# A minibinder against a putative lipoprotein from Aquificota

A phenylalanine projects from a helix of a putative lipoprotein from Aquificota, just ahead of a loop running proline, valine, proline, glycine. This ring and loop lay at the centre of the site for a 73-residue helical minibinder.

Target sequence: MRKIFFFLIVLPFFILSCEKKDHENNRDLHRYTLVDKDGNPVPLPEDKLIVLNFMAYSCSACMEEIPVMKKVIQEKKYRDRFQIIAMVIDSDKGDLSDPVFPIYPNHKQNFVRFPVPGTPTTYIITPEGKKLVTIYGAVTEENFRKYLDEALEKSKKILN

Starting binder sequence: MEGLSDEQISKAAVFIAVQIEYAGKEGEPDEEDYEKAEEKHSKLSLEEKKKVVREFKEKQSPDVFEAVVKMVQ

Co-folded model of the target and the binder:
Amino acid sequence: MRKIFFFLIVLPFFILSCEKKDHENNRDLHRYTLVDKDGNPVPLPEDKLIVLNFMAYSCSACMEEIPVMKKVIQEKKYRDRFQIIAMVIDSDKGDLSDPVFPIYPNHKQNFVRFPVPGTPTTYIITPEGKKLVTIYGAVTEENFRKYLDEALEKSKKILN
Amino acid sequence: MEGLSDEQISKAAVFIAVQIEYAGKEGEPDEEDYEKAEEKHSKLSLEEKKKVVREFKEKQSPDVFEAVVKMVQ
Repeated sequence: MRKIFFFLIVLPFFILSCEKKDHENNRDLHRYTLVDKDGNPVPLPEDKLIVLNFMAYSCSACMEEIPVMKKVIQEKKYRDRFQIIAMVIDSDKGDLSDPVFPIYPNHKQNFVRFPVPGTPTTYIITPEGKKLVTIYGAVTEENFRKYLDEALEKSKKILN
Repeated sequence: MEGLSDEQISKAAVFIAVQIEYAGKEGEPDEEDYEKAEEKHSKLSLEEKKKVVREFKEKQSPDVFEAVVKMVQ
């Protein structure tokens, strides 16, 4: 008589899916607007628009536009309205020594929300991650002012 | 690019093509949008995928290209 053995074997398999639960060590990176390479949230101001710059240290156009962006963003019209946040894609090391241009190491999850077909790519976003302006390629002083002004106009339409 | 396997080329090409497809589109792509685009571009021939990678490499620095290849593995 082997009836008992078949019955006992079935019970363990009924308690399936020990795999899917796990509230331990899991991170839901989708809940953050931006994450760094370690999966930590990038701090974003709640009261400013964000100039989100995707860059590479080896990208000469990226490096050349940095002083242009820093100059314009510090003008009286803009400095209380915007914060630059840069995400570097070709290094695991950021550089937070300049508060006008903080550089975080990027996480590939950010490319789901913010496509980057090449560097530099810049988005001007709300703190919640809504895209107001998209910029492909390096900026000049003149066109950067136009993009910042466009973002300010679009932000009024949203009624903060 | 020399020394890349066909699988490495394919993964890089699909990633790059998805980025280009969504560049400049209105709205906020989500994971489902990316999965559909990845599936679409995965069906490119190997020759088409090599063209995607070559064009990207010509426009970007070598270090950016290497970062993409590493990231998609």

Every structure and every effect on binding described here came from computation, not experiment.

In the starting model, binder Phe15 and Met71 met that ring, target Phe111, while the binder's first helix lay along target Pro115 to Pro117. Each variant was compared with the parent sequence, meaning the best design up to that point.

## 1. Gly24→Gln

Relative to the parent sequence, Gly24→Gln was predicted to disfavor complex formation. The backbone of binder Gly24, in helix 1, had hydrogen-bonded to target Tyr136, whereas glutamine made no persistent contact. A side chain here may have hindered the close approach that the bond required.

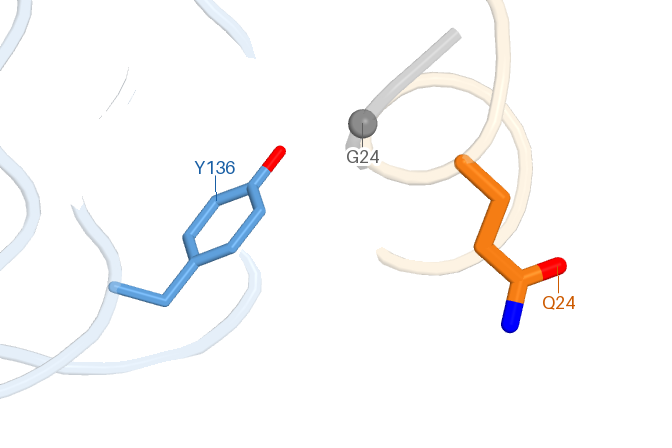
Gly24→Gln beside target Tyr136, with the old side chain in gray, the new one in orange and the target's residues in blue. Dashes in these pictures mark polar contacts in a single prediction; the text counts only contacts that most of the models share.

## 2. Gly24→Leu

Gly24→Leu left the design a weaker predicted binder. The variant could not be placed reliably, so the fate of the bond to target Tyr136 was unknown. Since polar and nonpolar replacements both fell short, glycine's small size or backbone freedom probably mattered.

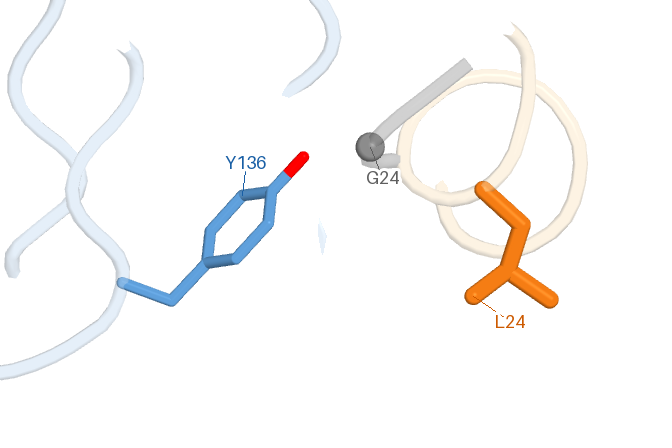
Gly24→Leu, shown with target Tyr136.

## 3. Glu31→His/Tyr34→Asp

In the presence of Glu31→His/Tyr34→Asp, modelled binding appeared greatly diminished. From helix 2, binder Glu31 had rested against target His30 and hydrogen-bonded to it, while binder Tyr34 had covered target Val112 and bonded to the backbone of Phe111. The new arrangement was uncertain. Aspartate lacks tyrosine's reach and nonpolar surface, a plausible cost, but the two substitutions' effects could not be separated.

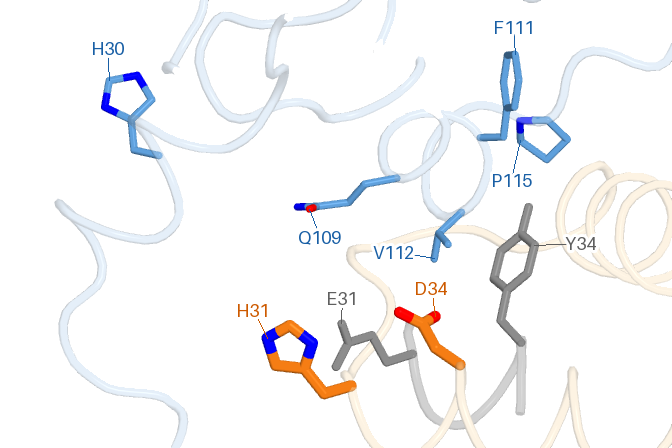
Glu31→His/Tyr34→Asp among target His30, Gln109, Phe111, Val112 and Pro115.

## 4. Phe15→Ile

Carrying Phe15→Ile, the binder was expected to bind far worse than the parent sequence. Binder Phe15, in helix 1, had leaned against target Phe111, and no dependable complex emerged without it. Isoleucine is hydrophobic but shorter and branched, suggesting that this contact needed the reach or flat face of a ring.

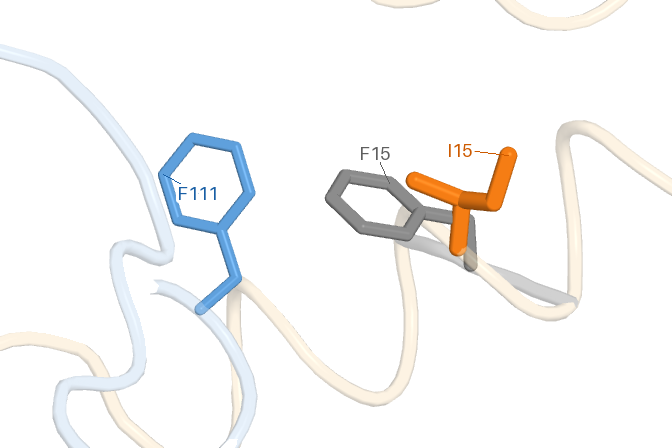
Phe15→Ile near target Phe111, with the variant laid onto the parent's pose.

## 5. Ala23→Lys/Asp63→Glu

The next variant carried Ala23→Lys/Asp63→Glu, and predicted binding was sharply diminished. Binder Ala23, in helix 1, had nestled against target Pro117 and Tyr136. Binder Asp63, in helix 4, had touched target Ser58, close to the like charge of target Asp90. The new contacts could not be established. Lysine may have crowded a site suited to a methyl group, and glutamate retained the negative charge, but neither was tested alone.

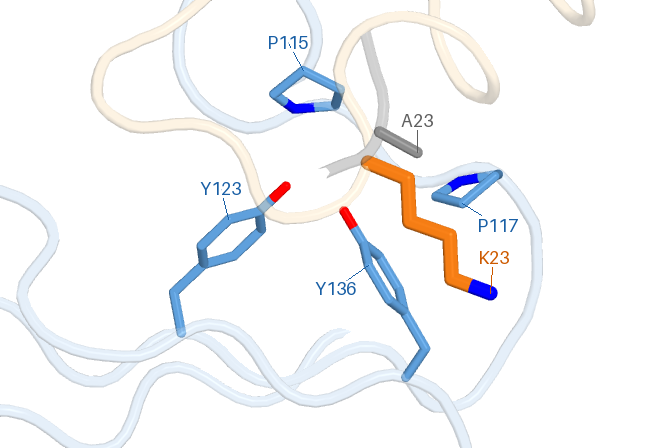
Ala23→Lys overlaid on the parent's pose, with target Pro115, Pro117, Tyr123 and Tyr136.

## 6. Gln19→Ser/Tyr34→Asn

Compared with the parent sequence, Gln19→Ser/Tyr34→Asn strongly disfavored the computed complex. Binder Gln19, in helix 1, had lain against target Val116 and hydrogen-bonded to its backbone, much as binder Tyr34 reached the backbone of target Phe111. Both replacements remained polar but were perhaps too short to span those gaps. No trustworthy geometry was available to check this, and their separate shares were unknown.

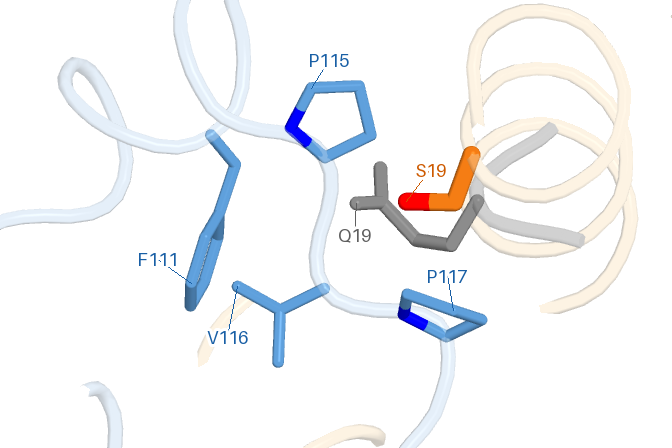
Gln19→Ser with target Phe111, Pro115, Val116 and Pro117.

## 7. Met71→Leu

Met71→Leu made for a weaker binder in the prediction. Binder Met71, in helix 4, had fitted against target Lys108 and Phe111, but leucine's placement was unresolved. The two residues are similar in size and both nonpolar, so methionine's flexible, unbranched chain may have followed this surface better.

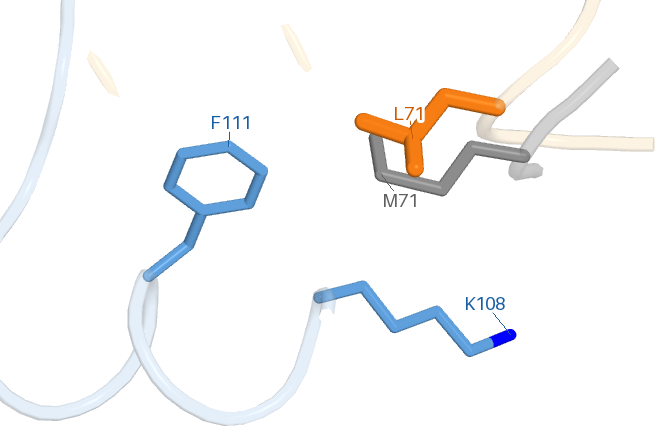
Met71→Leu beside target Lys108 and Phe111.

## 8. Ala23→Ile

With Ala23→Ile present, computed binding appeared much reduced. The methyl group of binder Ala23 had sat against target Pro117 and Tyr136, and the bulkier variant found no convincing fit. Limited room was the likely reason, consistent with the earlier variant containing lysine here.

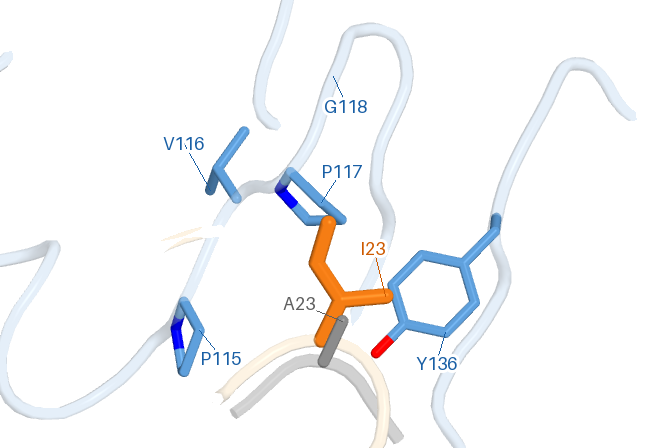
Ala23→Ile superimposed on the parent's pose, with target Pro115 to Gly118 and Tyr136.

## 9. Phe15→Lys

Bearing Phe15→Lys, the binder was predicted to bind far worse than the parent sequence. A charged, flexible chain replaced the aromatic partner of target Phe111, and the binding mode became uncertain. Together with the isoleucine result, this pointed to a preference for packing ring against ring.

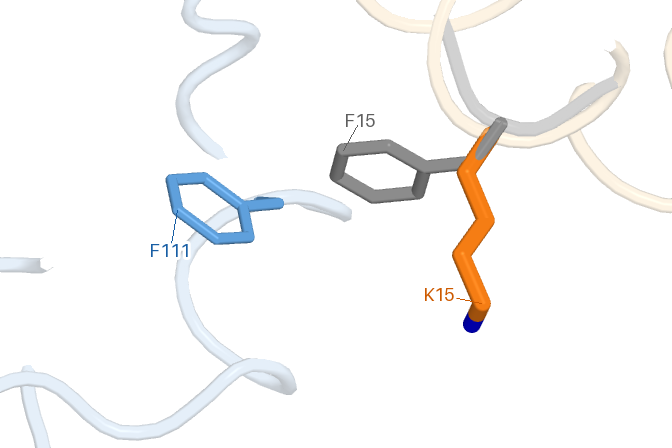
Phe15→Lys laid onto the parent's pose, next to target Phe111.

## 10. Asp30→Asn

When Asp30→Asn was examined, predicted binding was essentially unaffected. This binder loop residue only grazed target Val112, whether as acid or amide, so its charge probably mattered little. The substitution was not carried forward.

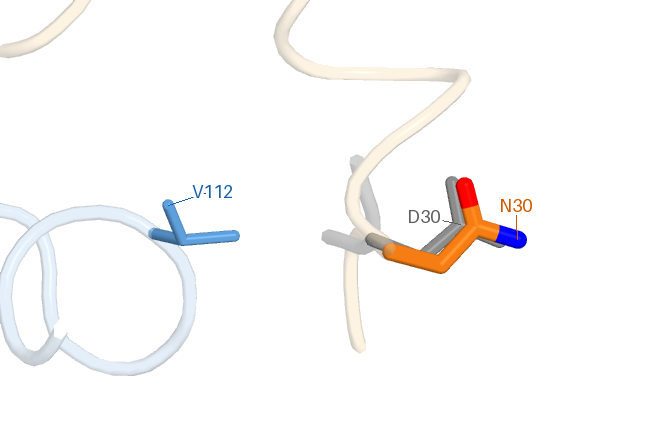
Asp30→Asn near target Val112.

## 11. Tyr34→Leu

Relative to the parent sequence, Tyr34→Leu was computed to disfavor complex formation strongly. Binder Tyr34 had supplied both packing against target Val112 and a hydrogen bond to the backbone of target Phe111. The variant's contacts were indeterminate, but leucine offers neither ring nor hydroxyl. Losing tyrosine might therefore have been enough to explain variants 3 and 6, although their other substitutions could also have hurt.

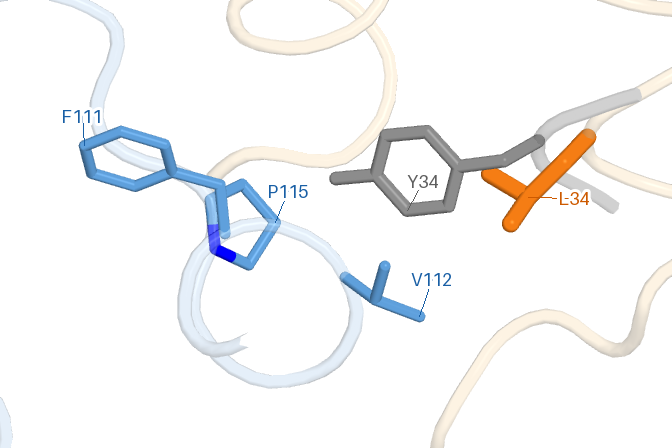
Tyr34→Leu with target Phe111, Val112 and Pro115.

## 12. Glu31→Ile/Ala67→Ser

Glu31→Ile/Ala67→Ser left the binder with weaker expected affinity. Isoleucine's side chain could not reproduce the hydrogen bond from binder Glu31 to target His30. Serine added a hydroxyl where binder Ala67, in helix 4, had abutted target Asp90. Without a reliable model of the complex, the loss could be assigned to neither.

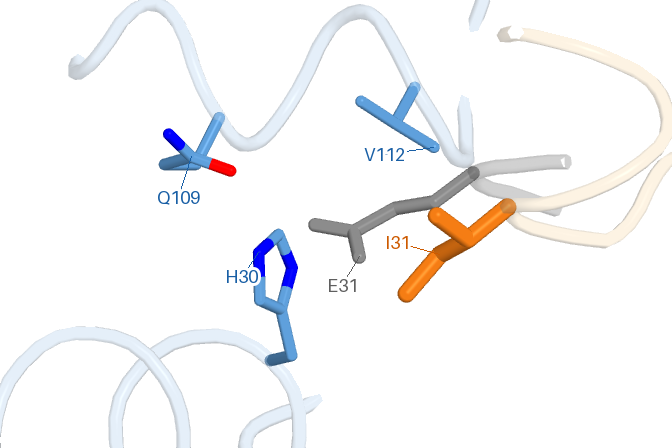
Glu31→Ile with target His30, Gln109 and Val112.

## 13. Ser61→Val/Met71→Glu

In the presence of Ser61→Val/Met71→Glu, predicted binding fell steeply. Binder Ser61, in a loop, had touched and hydrogen-bonded to target Ser58, and valine removed its hydroxyl. Glutamate put a charge where binder Met71 had met target Phe111 and Lys108. Either change could have been costly despite the nearby lysine, but the variant's position was too uncertain to tell.

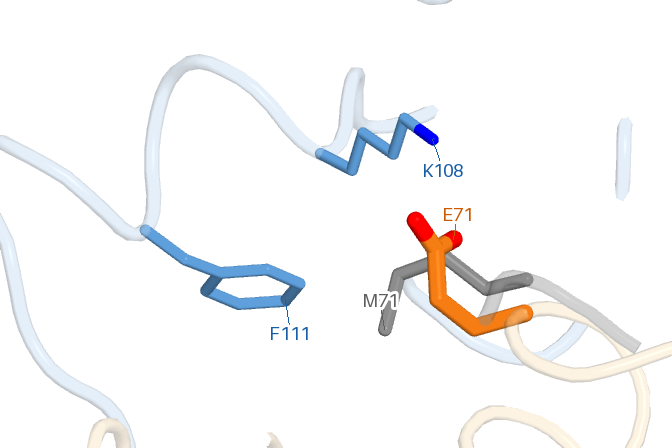
Met71→Glu overlaid on the parent's pose, with target Lys108 and Phe111.

## 14. Tyr22→Leu/Pro29→Thr

Carrying Tyr22→Leu/Pro29→Thr, the binder was predicted to bind far better than the parent sequence. In helix 1, leucine kept the contact that binder Tyr22 had made with target Pro115. In the following loop, binder Pro29 had only brushed target Val112, whereas threonine hydrogen-bonded to the backbones of target Val112 and Arg113.

Unlike proline, threonine has a backbone NH and a hydroxyl, both suited to pairing with exposed main chain. The new bonds offered a plausible explanation, although neither substitution was tested alone. Both entered the parent sequence.

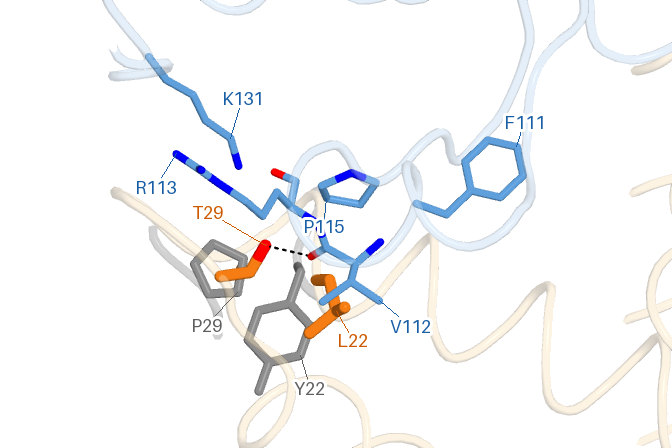
Tyr22→Leu/Pro29→Thr among target Phe111, Val112, Arg113, Pro115 and Lys131.

## 15. Ile20→Val/Met71→Gln

Ile20→Val/Met71→Gln was examined next, and it diminished modelled binding. Binder position 20, in helix 1, skimmed target Pro117 with either residue. Binder Gln71 kept contact with target Phe111 but not Lys108.

Elsewhere, binder Thr29 lost its bond to target Arg113, and binder Gln60 lost its packing against target Gly118 and a bond to Thr119. New contacts, including binder Val64 against target Cys59, apparently did not compensate. The loss of methionine was a reasonable suspect, given variant 7, but valine could not be excluded.

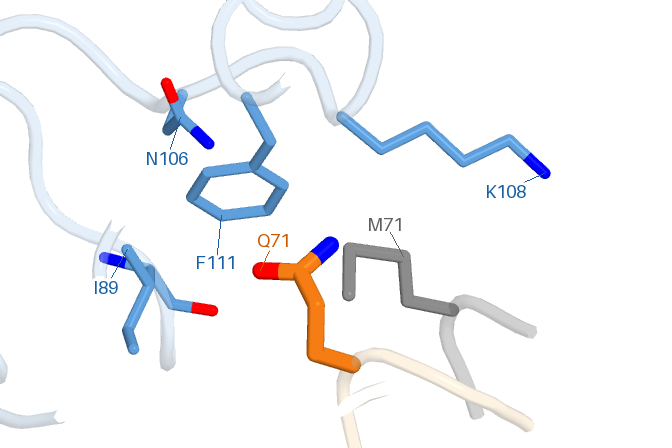
Met71→Gln with target Ile89, Asn106, Lys108 and Phe111.

## 16. Asp63→Gly

Relative to the parent sequence, Asp63→Gly was predicted to favor complex formation. Binder Asp63 had rested on target Ser58, whereas glycine made only glancing contact with target Ser58 and Asp90. Binder Gln19 gained packing against target Pro115, and binder Gln60 lost a bond to target Thr119.

These contacts alone did not clearly explain the gain. Removing a carboxylate may have eased repulsion from target Asp90, although the close approach of the two charges was noted only in the starting design. Gly63 joined the parent sequence.

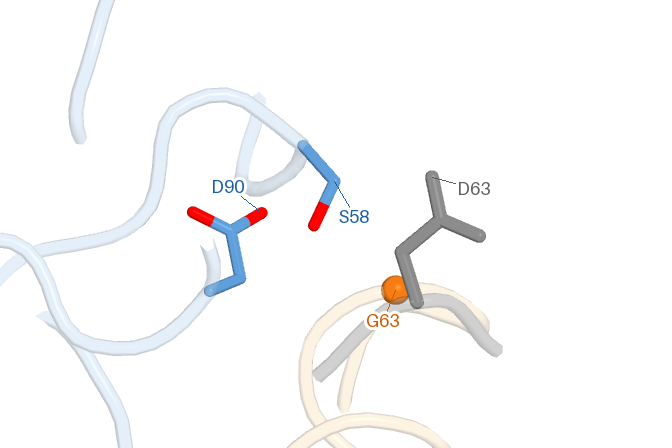
Asp63→Gly beside target Ser58 and Asp90.

## 17. Gln19→Tyr

Gln19→Tyr left the design a much weaker predicted binder. Binder Gln19 had fitted against target Phe111, Pro115 and Val116 while bonding to the Val116 backbone. Tyrosine retained only the Phe111 contact. Binder Met71 gained a backbone bond to target Lys108, and binder Gln60 lost its packing with target Gly118. As the variant containing serine here had hinted, the site seemed to need an amide at glutamine's length.

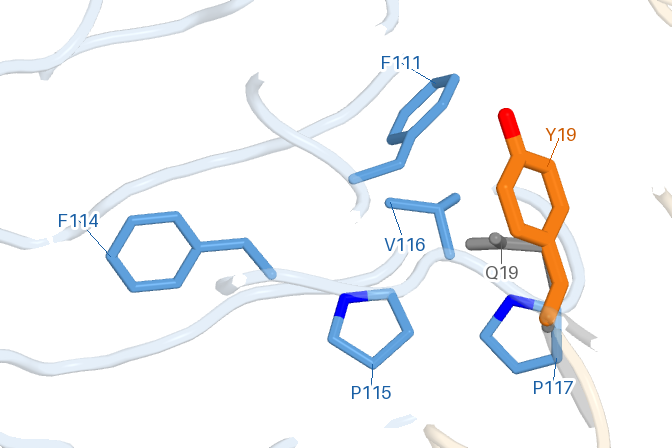
Gln19→Tyr with target Phe111 and Phe114 to Pro117.

## 18. Glu31→Gln

With Glu31→Gln in place, computed binding appeared about the same. Binder Glu31 had engaged target His30 in the starting design, but in this parent it merely brushed target Val112, as did glutamine. Its charge seemed dispensable here, and the parent sequence was kept.

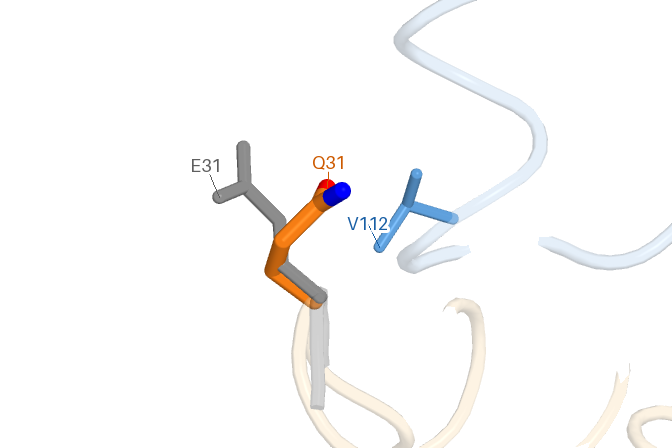
Glu31→Gln near target Val112.

## 19. Asp30→Pro/Ala67→Leu

Carrying Asp30→Pro/Ala67→Leu, the binder was expected to bind far worse than the parent sequence. Binder position 30 lost its faint contact with target Val112, and position 67 exchanged target Asp90 for Ile89 and Phe111. Binder Thr29 gave up its bond to the target Val112 backbone and bonded to target Lys131 instead.

Binder Gln19 and Ile20 also gained contacts, so added contacts did not guarantee a better design. Proline may have distorted the binder loop, or leucine may have crowded the interface, and this variant could not distinguish the two.

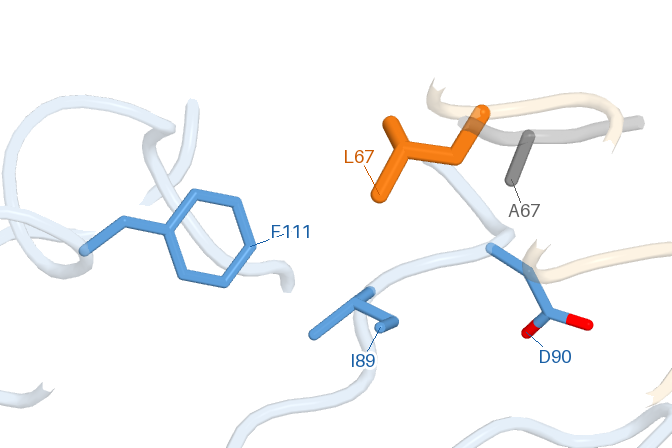
Ala67→Leu with target Ile89, Asp90 and Phe111.

## What this target wants from a binder

The best design overall was variant 16, which differed from the start by Tyr22→Leu/Pro29→Thr/Asp63→Gly. Its predicted binding was far better than that of the starting design, and its interface was modelled with confidence.

Final binder sequence: MEGLSDEQISKAAVFIAVQIELAGKEGETDEEDYEKAEEKHSKLSLEEKKKVVREFKEKQSPGVFEAVVKMVQ

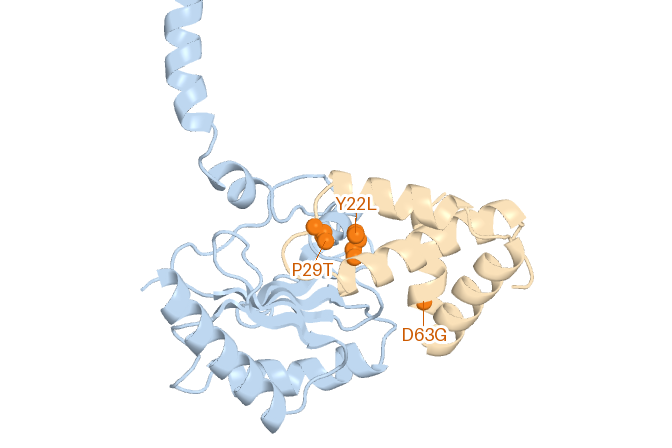
The whole final complex, with the target in pale blue, the binder in pale orange and the side chains that differ from the start as orange spheres.

Around target Phe111, the predictions favored an aromatic ring at binder position 15 and a flexible, nonpolar methionine at 71. They favored glutamine at binder position 19, reaching the backbone of target Val116, and tyrosine at 34, against target Val112. Small residues, binder Ala23 and Gly24, suited the approach to target Pro117 and Tyr136.

Binder Leu22 and Thr29 were favored as a pair, one meeting target Pro115 and the other the target backbone, and glycine was preferred to aspartate at binder position 63. The final model also joined binder Glu28 to target Arg113 by a salt bridge and set binder Gln60, Ser61 and Ala67 against target Thr119, Ser58 and Asp90, respectively, though none of these was varied alone.

The predictions argued against adding bulk at binder positions 23 and 24, removing the rings at 15 and 34, or replacing Gln19 or Met71. Exchanging acid for amide at binder positions 30 and 31 made little predicted difference.